# Reading the interface of a minibinder for ribosomal protein S23

The target is 30S ribosomal protein S23 from Clostridia, or possibly one domain of it: MYKNYSDLQVWQKAHELVKDIYAINFKFKYDEKYALHSQLRRAVISVPANIAEGVARQHNKEFVQFLFIAKGSLSETSYYLQFCYEQKYISKDDFEKLHDKCDHIDRMLGSLISKIKADF

The starting minibinder has 90 residues: DKNSSKTKKFLRLFRIFMQNFRKLFIKLLKNGPDGDDLSKFFKIFKKFFRKFRKARSNGDIDALKKILKKMRKRLKKQLKKIRKKKDDDQ

Predicted structure:
Amino acid sequence: MYKNYSDLQVWQKAHELVKDIYAINFKFKYDEKYALHSQLRRAVISVPANIAEGVARQHNKEFVQFLFIAKGSLSETSYYLQFCYEQKYISKDDFEKLHDKCDHIDRMLGSLISKIKADF
Amino acid sequence: DKNSSKTKKFLRLFRIFMQNFRKLFIKLLKNGPDGDDLSKFFKIFKKFFRKFRKARSNGDIDALKKILKKMRKRLKKQLKKIRKKKDDDQ
């Protein structure tokens, strides 16, 4: 019965994104470090957390609900990354790499949602 | 510095934008939505999210406020449609 979220490719990619964002040396200004950094970290951690929560649910309807919550957190993550890039807090190369990973994870979540809906 | 106040306004408006989406999404969940209801609701959110990102890149605070209001209105309309469908099924 125990569903192992760590076996899901989309969870693995989301977990990698969290590690990548934590490894980035952001050039925050002092007063923005607390608010923006904290919000970015909260948003990105929520992505794999909601995938894992959805996997733990017994019903596909609830699984899909948590996958949409994860997609919302991923959108939030991508917004903060773009904001960081526009403010020069991260390099163009770092932004493009992380943004592409966000796009990939979003497509994987959409594909998983579609598969779950088709199985009903 | 010169953009610090603007930066704080943009971040606050985005937090409000996401809070409004989350609040309405929670209300949607209470109405027993199917997968298509969820997909349609999220598609509306993503449409306005993309508009919000573009307006932020242009530095257009008035556009951000307008997009936030329009998103709230459109998501409320969609929620009303889902509630009416559920009421008709009774």

The site is almost entirely helical. Binder helices 1 and 2 cover a strip that runs from target Phe68 and Ile69, past the small Gly72 and Ser75, to the aromatic Tyr79, Tyr80 and Phe83. Charged target residues, including Lys61, Glu76, Glu86 and Lys117, lie along and around it.

Every structure and every effect on binding described here is a computational prediction, not an experimental measurement. Mutations are always in the binder, and each design is compared with its parent, the best design up to that point.

## The helix faces over target Gly72, Glu76 and Tyr80

The first design is Phe14Ile + Ser39Arg. Binder Phe14 rests against target Glu76, Tyr79 and Tyr80, while Ser39 hydrogen-bonds to target Lys117. The design scores far below the parent and cannot be placed reliably on the target. Isoleucine may fill the ring's space poorly, and arginine may repel the lysine, but the two effects cannot be separated.

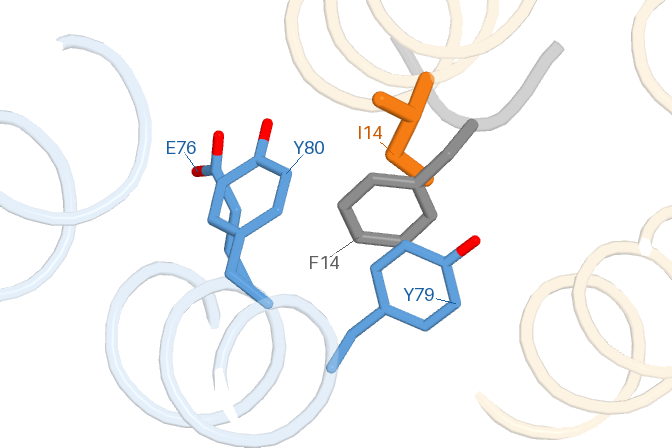
Phe14Ile beside target Glu76, Tyr79 and Tyr80, with the old side chain gray, the new one orange and target residues blue. Each close-up shows one of several predicted models, with close polar atoms joined by dashes; only those that persist from model to model count as bonds in the text.

Phe14Met + Phe42Tyr changes the same ring along with binder Phe42, which lies over target Phe68, Lys71 and Gly72. The pair is predicted to destabilize the complex greatly. Methionine keeps the partners of Phe14, but Tyr42 loses target Gly72, and binder Phe52 and Ser57 lose target Tyr79 and Glu86, respectively. New contacts near the binder's N-terminus apparently cannot make up for a poorer central fit.

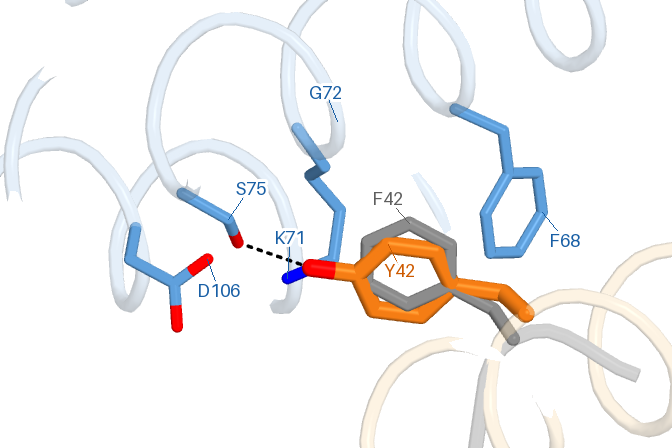
Phe42Tyr with target Phe68, Lys71, Gly72 and Ser75.

In Leu11Gln + Phe14Tyr, both original residues touch target Tyr80, and the leucine also reaches target Phe83. This design is predicted to bind much worse, and no dependable arrangement of the complex emerges. Either the amide or the added hydroxyl could be costly in a largely nonpolar patch.

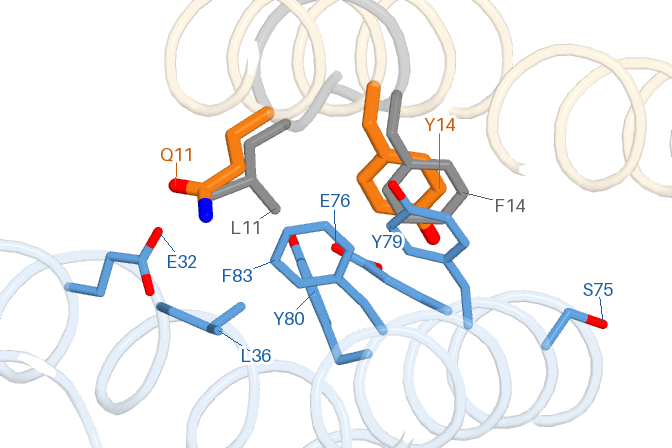
Leu11Gln and Phe14Tyr among target Leu36, Glu76, Tyr79, Tyr80 and Phe83.

Arg22Val + Phe45Tyr replaces an arginine that forms a salt bridge with target Glu76, close to the like-charged target Arg42, and a ring that covers target Ser75. The combination is computed to be highly unfavorable. Its binding geometry is uncertain, so the missing charge and the extra hydroxyl are only candidate explanations.

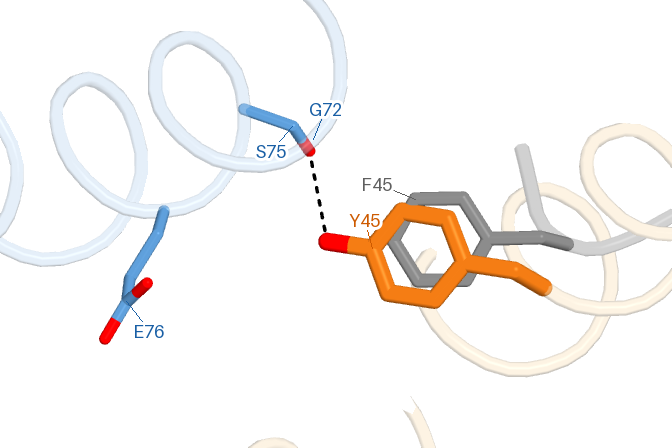
Phe45Tyr next to target Gly72, Ser75 and Glu76.

Asp1Asn + Arg15Asp involves binder Asp1, which has no lasting target contact, and Arg15, which grazes target Tyr80. It scores about level with the parent and is not kept. Neither new residue engages the target steadily, although the backbone of binder Gly32 gains a hydrogen bond to target Lys61. Both mutated positions probably contribute little.

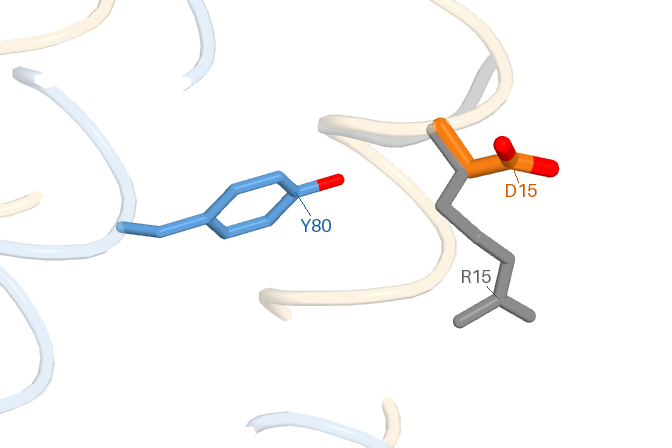
Arg15Asp and target Tyr80.

Arg22His + Phe25Asn alters the salt-bridging arginine and binder Phe25, which sits against target Phe68 and Ile69. Predicted binding is much worse. His22 only brushes target Ser73 and Glu76, and Asn25 hardly reaches target Ile69. The shorter side chains give up a charge pair and a hydrophobic contact together, which plausibly explains the drop.

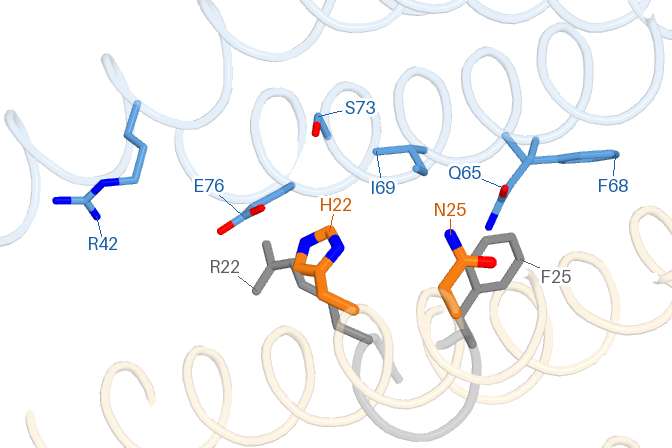
Arg22His and Phe25Asn facing target Arg42, Phe68, Ile69, Ser73 and Glu76.

## The ends of the site and the flank by target Lys117

Leu11Gln + Gly32Asp pairs the leucine on target Tyr80 and Phe83 with a loop glycine that skims target Lys61. This design is predicted to stabilize the complex and becomes the parent. Binder Asp32 forms a salt bridge with target Lys61, though binder Lys86 also comes near that positive charge. Gln11 lightly touches target Ala35, Leu36 and Phe83. The salt bridge is a plausible source of the gain, but neither mutation is tested alone. Since glutamine is acceptable here, Phe14Tyr looks the likelier liability in their earlier pairing.

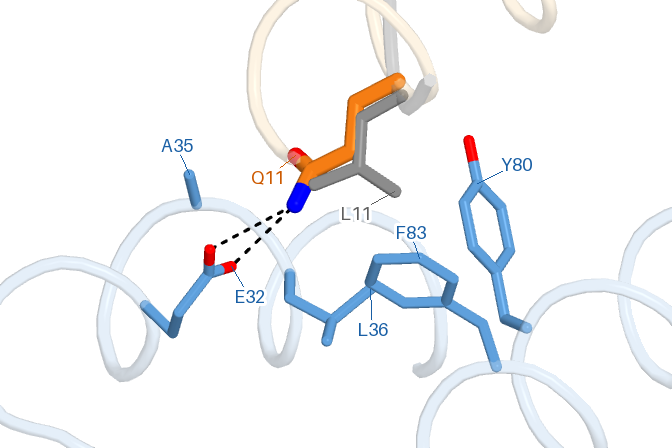
Leu11Gln with target Glu32, Ala35, Leu36, Tyr80 and Phe83.

Next comes Phe14Tyr + Arg56Glu. Like Phe14, binder Arg56 contacts target Tyr79, to which it hydrogen-bonds; it also leans on target Phe83 and pairs with target Glu86. The result scores far below the parent, with no trustworthy model of the complex. Glutamate could repel target Glu86, but the tyrosine is already suspect.

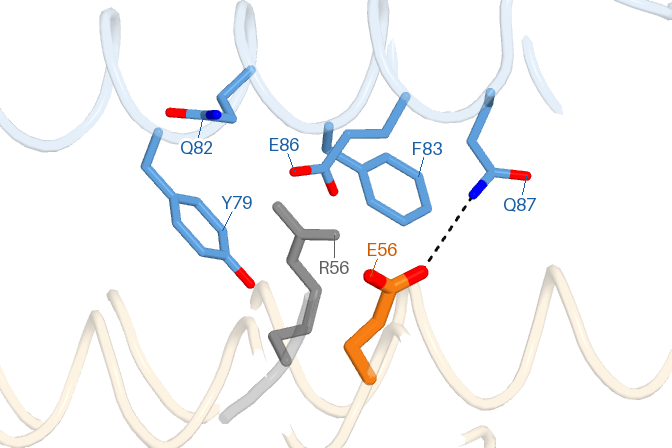
Arg56Glu near target Tyr79, Gln82, Phe83 and Glu86.

Leu29Glu + Ser39Gly changes the leucine lying against target Gln65 and the serine bonded to target Lys117. A large destabilization is predicted. Glu29 still meets target Gln65, while Gly39 loses the hydrogen bond and makes only faint contact with target Phe68. Glycine may also loosen helix 2, and a charge may suit position 29 poorly.

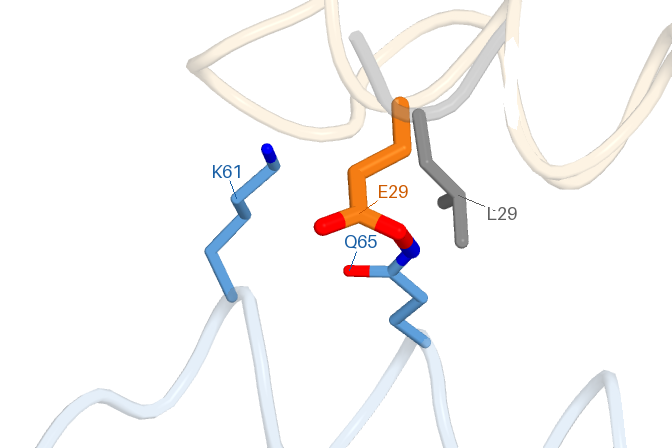
Leu29Glu beside target Lys61 and Gln65.

With Asp36Gly + Phe42Tyr, the residues replaced are an aspartate paired with target Lys117 and the ring over target Gly72. The design is predicted to bind far worse. Tyr42 hydrogen-bonds to target Ser75 and the backbone of target Lys71, but again leaves Gly72. The salt bridge from position 36 disappears, as does the one from binder Asp32 to target Lys61. The new hydrogen bonds seem not to repay the lost packing and charge pairs.

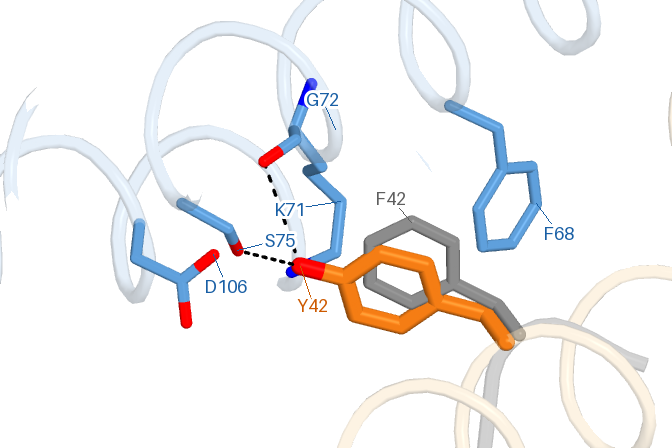
Phe42Tyr among target Phe68, Lys71, Gly72, Ser75 and Asp106.

## Around target Tyr79 and Gln82

Phe14Lys + Phe52Lys exchanges two rings that both touch target Tyr79. It is computed to be strongly unfavorable, and the binder's placement is unresolved. Flexible, charged lysines are probably poor substitutes for flat nonpolar surfaces around that tyrosine, even with target Glu76 nearby.

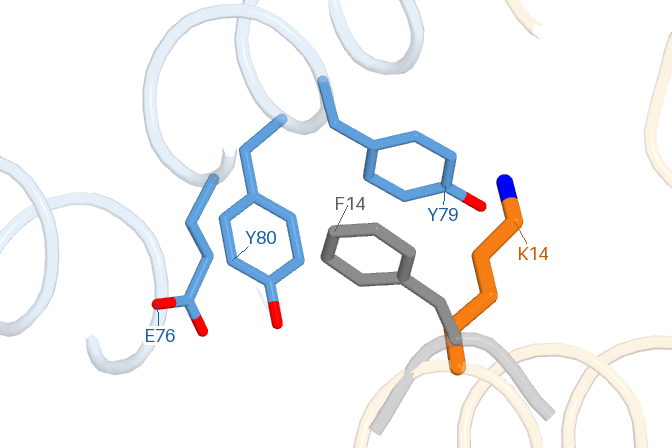
Phe14Lys, laid onto the parent's pose, with target Glu76, Tyr79 and Tyr80.

Leu29Val + Arg56Ser shortens the leucine at target Gln65 and the arginine spanning target Tyr79, Phe83 and Glu86. It scores above the parent, and both mutations are carried forward. Val29 retains target Gln65, and Ser56 still touches and hydrogen-bonds to target Tyr79. Elsewhere, binder Gln11 settles against target Leu36, and binder Arg53 recovers the hydrogen bond to target His99 that it had at the start. The salt bridge to target Glu86 is evidently dispensable here, perhaps because smaller side chains let the helices seat better.

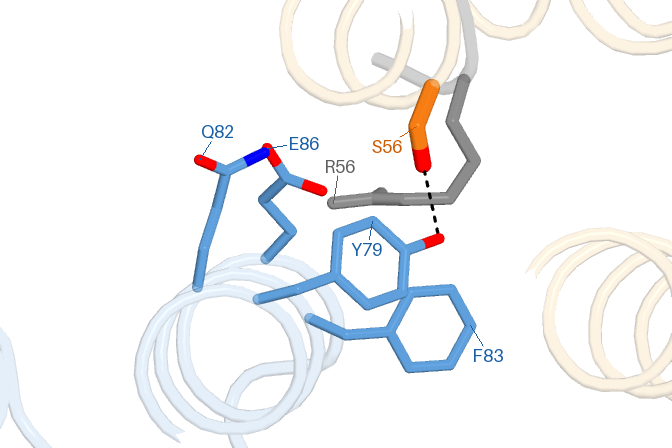
Arg56Ser with target Tyr79, Gln82, Phe83 and Glu86.

In Phe21Leu + Arg53Asp, the phenylalanine has no regular target partner, whereas the arginine hydrogen-bonds to target Gln82 and His99. Much worse binding is predicted, without a reliable binding mode. Aspartate is probably too short for those bonds and cannot donate them, although Phe21 could matter to the binder's own fold.

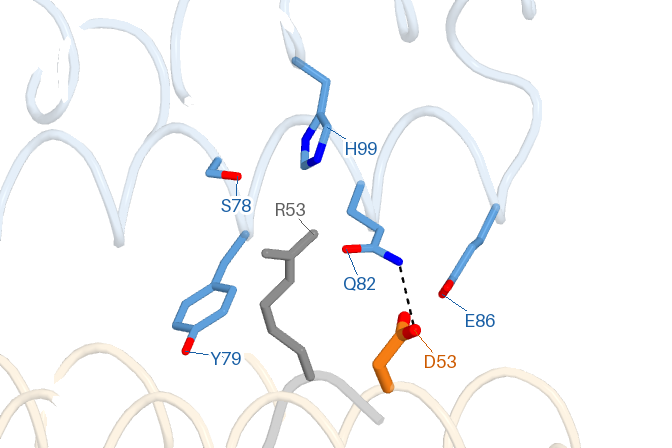
Arg53Asp near target Tyr79, Gln82, Glu86 and His99.

Phe14Trp + Arg53Asn enlarges the ring at target Glu76, Tyr79 and Tyr80 and puts an amide in place of that same arginine. This design also scores far below the parent. No convincing complex is available to inspect, but tryptophan may be too bulky and asparagine may lack the reach.

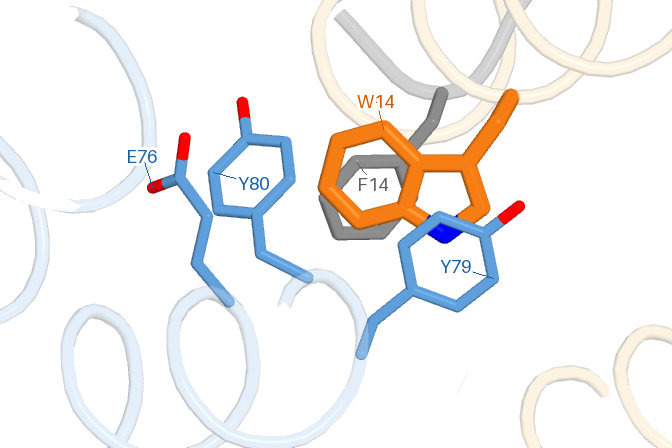
Phe14Trp beside target Glu76, Tyr79 and Tyr80.

## From target Ser75 to Glu86

Met18Ile + Ser57His changes a methionine resting on target Glu76 and a serine that hydrogen-bonds to target Gln82 and Glu86. The pair is predicted to destabilize the complex substantially. Ile18 keeps its contact, while His57 finds no steady partner. The lost hydrogen bonds are the visible explanation, though branching at position 18 may also carry a cost.

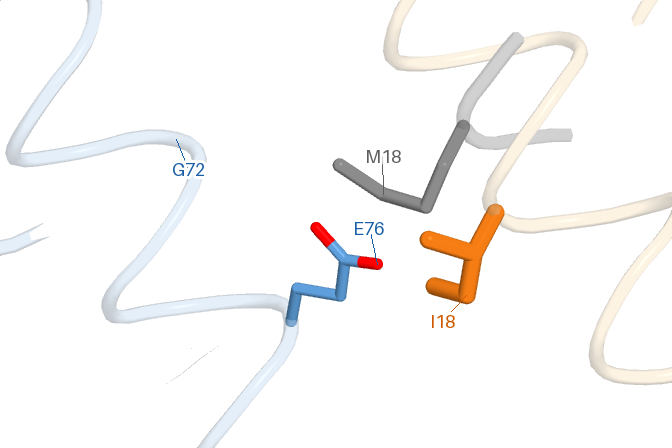
Met18Ile next to target Gly72 and Glu76.

Phe45Glu + Phe49Leu replaces two rings over target Ser75, the second of which also meets target Tyr79. The change is computed to be very unfavorable. Glu45 hydrogen-bonds to target Ser75, Leu49 keeps only target Tyr79, and the binder shifts. Binder Lys46 gains a salt bridge to target Asp106, but binder Thr7, Gln11 and Phe14 lose target Phe83, Leu36 and Glu76, respectively. The rings may help hold both helices in register.

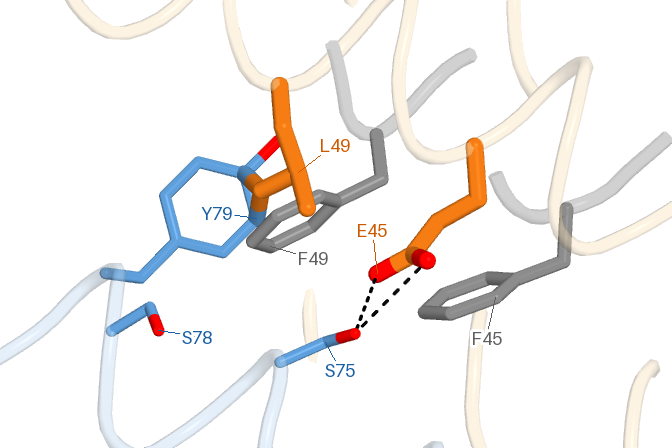
Phe45Glu and Phe49Leu with target Ser75, Ser78 and Tyr79.

## The interface as a whole

The best design is Leu11Gln + Leu29Val + Gly32Asp + Arg56Ser. Its interface is modelled with confidence, and it is predicted to bind far better than the starting minibinder.

Its sequence is: DKNSSKTKKFQRLFRIFMQNFRKLFIKLVKNDPDGDDLSKFFKIFKKFFRKFRKASSNGDIDALKKILKKMRKRLKKQLKKIRKKKDDDQ

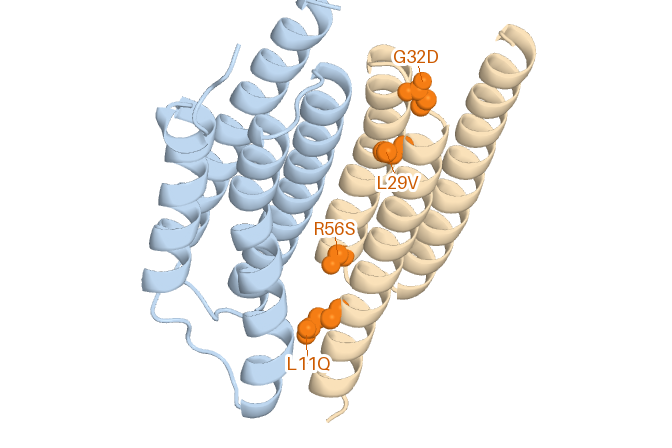
The final complex, with the target pale blue, the binder pale orange and side chains that differ from the start as orange spheres.

The predictions favor a core of phenylalanines at binder positions 14, 25, 42, 45, 49 and 52, covering the target from Phe68 to Tyr80. Mutations always come in pairs here, so each positional preference is an inference. The case is strongest for Phe14, where designs carrying isoleucine, methionine, tyrosine, lysine or tryptophan all score far lower, followed by Phe42, where both tyrosine designs do.

Around that core, the favored binder has long arginines at 22 for target Glu76 and at 53 for target Gln82 and His99. It has aspartates at 32 and 36 for target Lys61 and Lys117, and small hydrogen-bonding serines at 39, 56 and 57. Position 29 suits a compact nonpolar residue, and position 11 accepts glutamine. The predictions argue against adding hydroxyls or charges to the aromatic core, putting glycine into helix 2, or trading close packing for extra hydrogen bonds.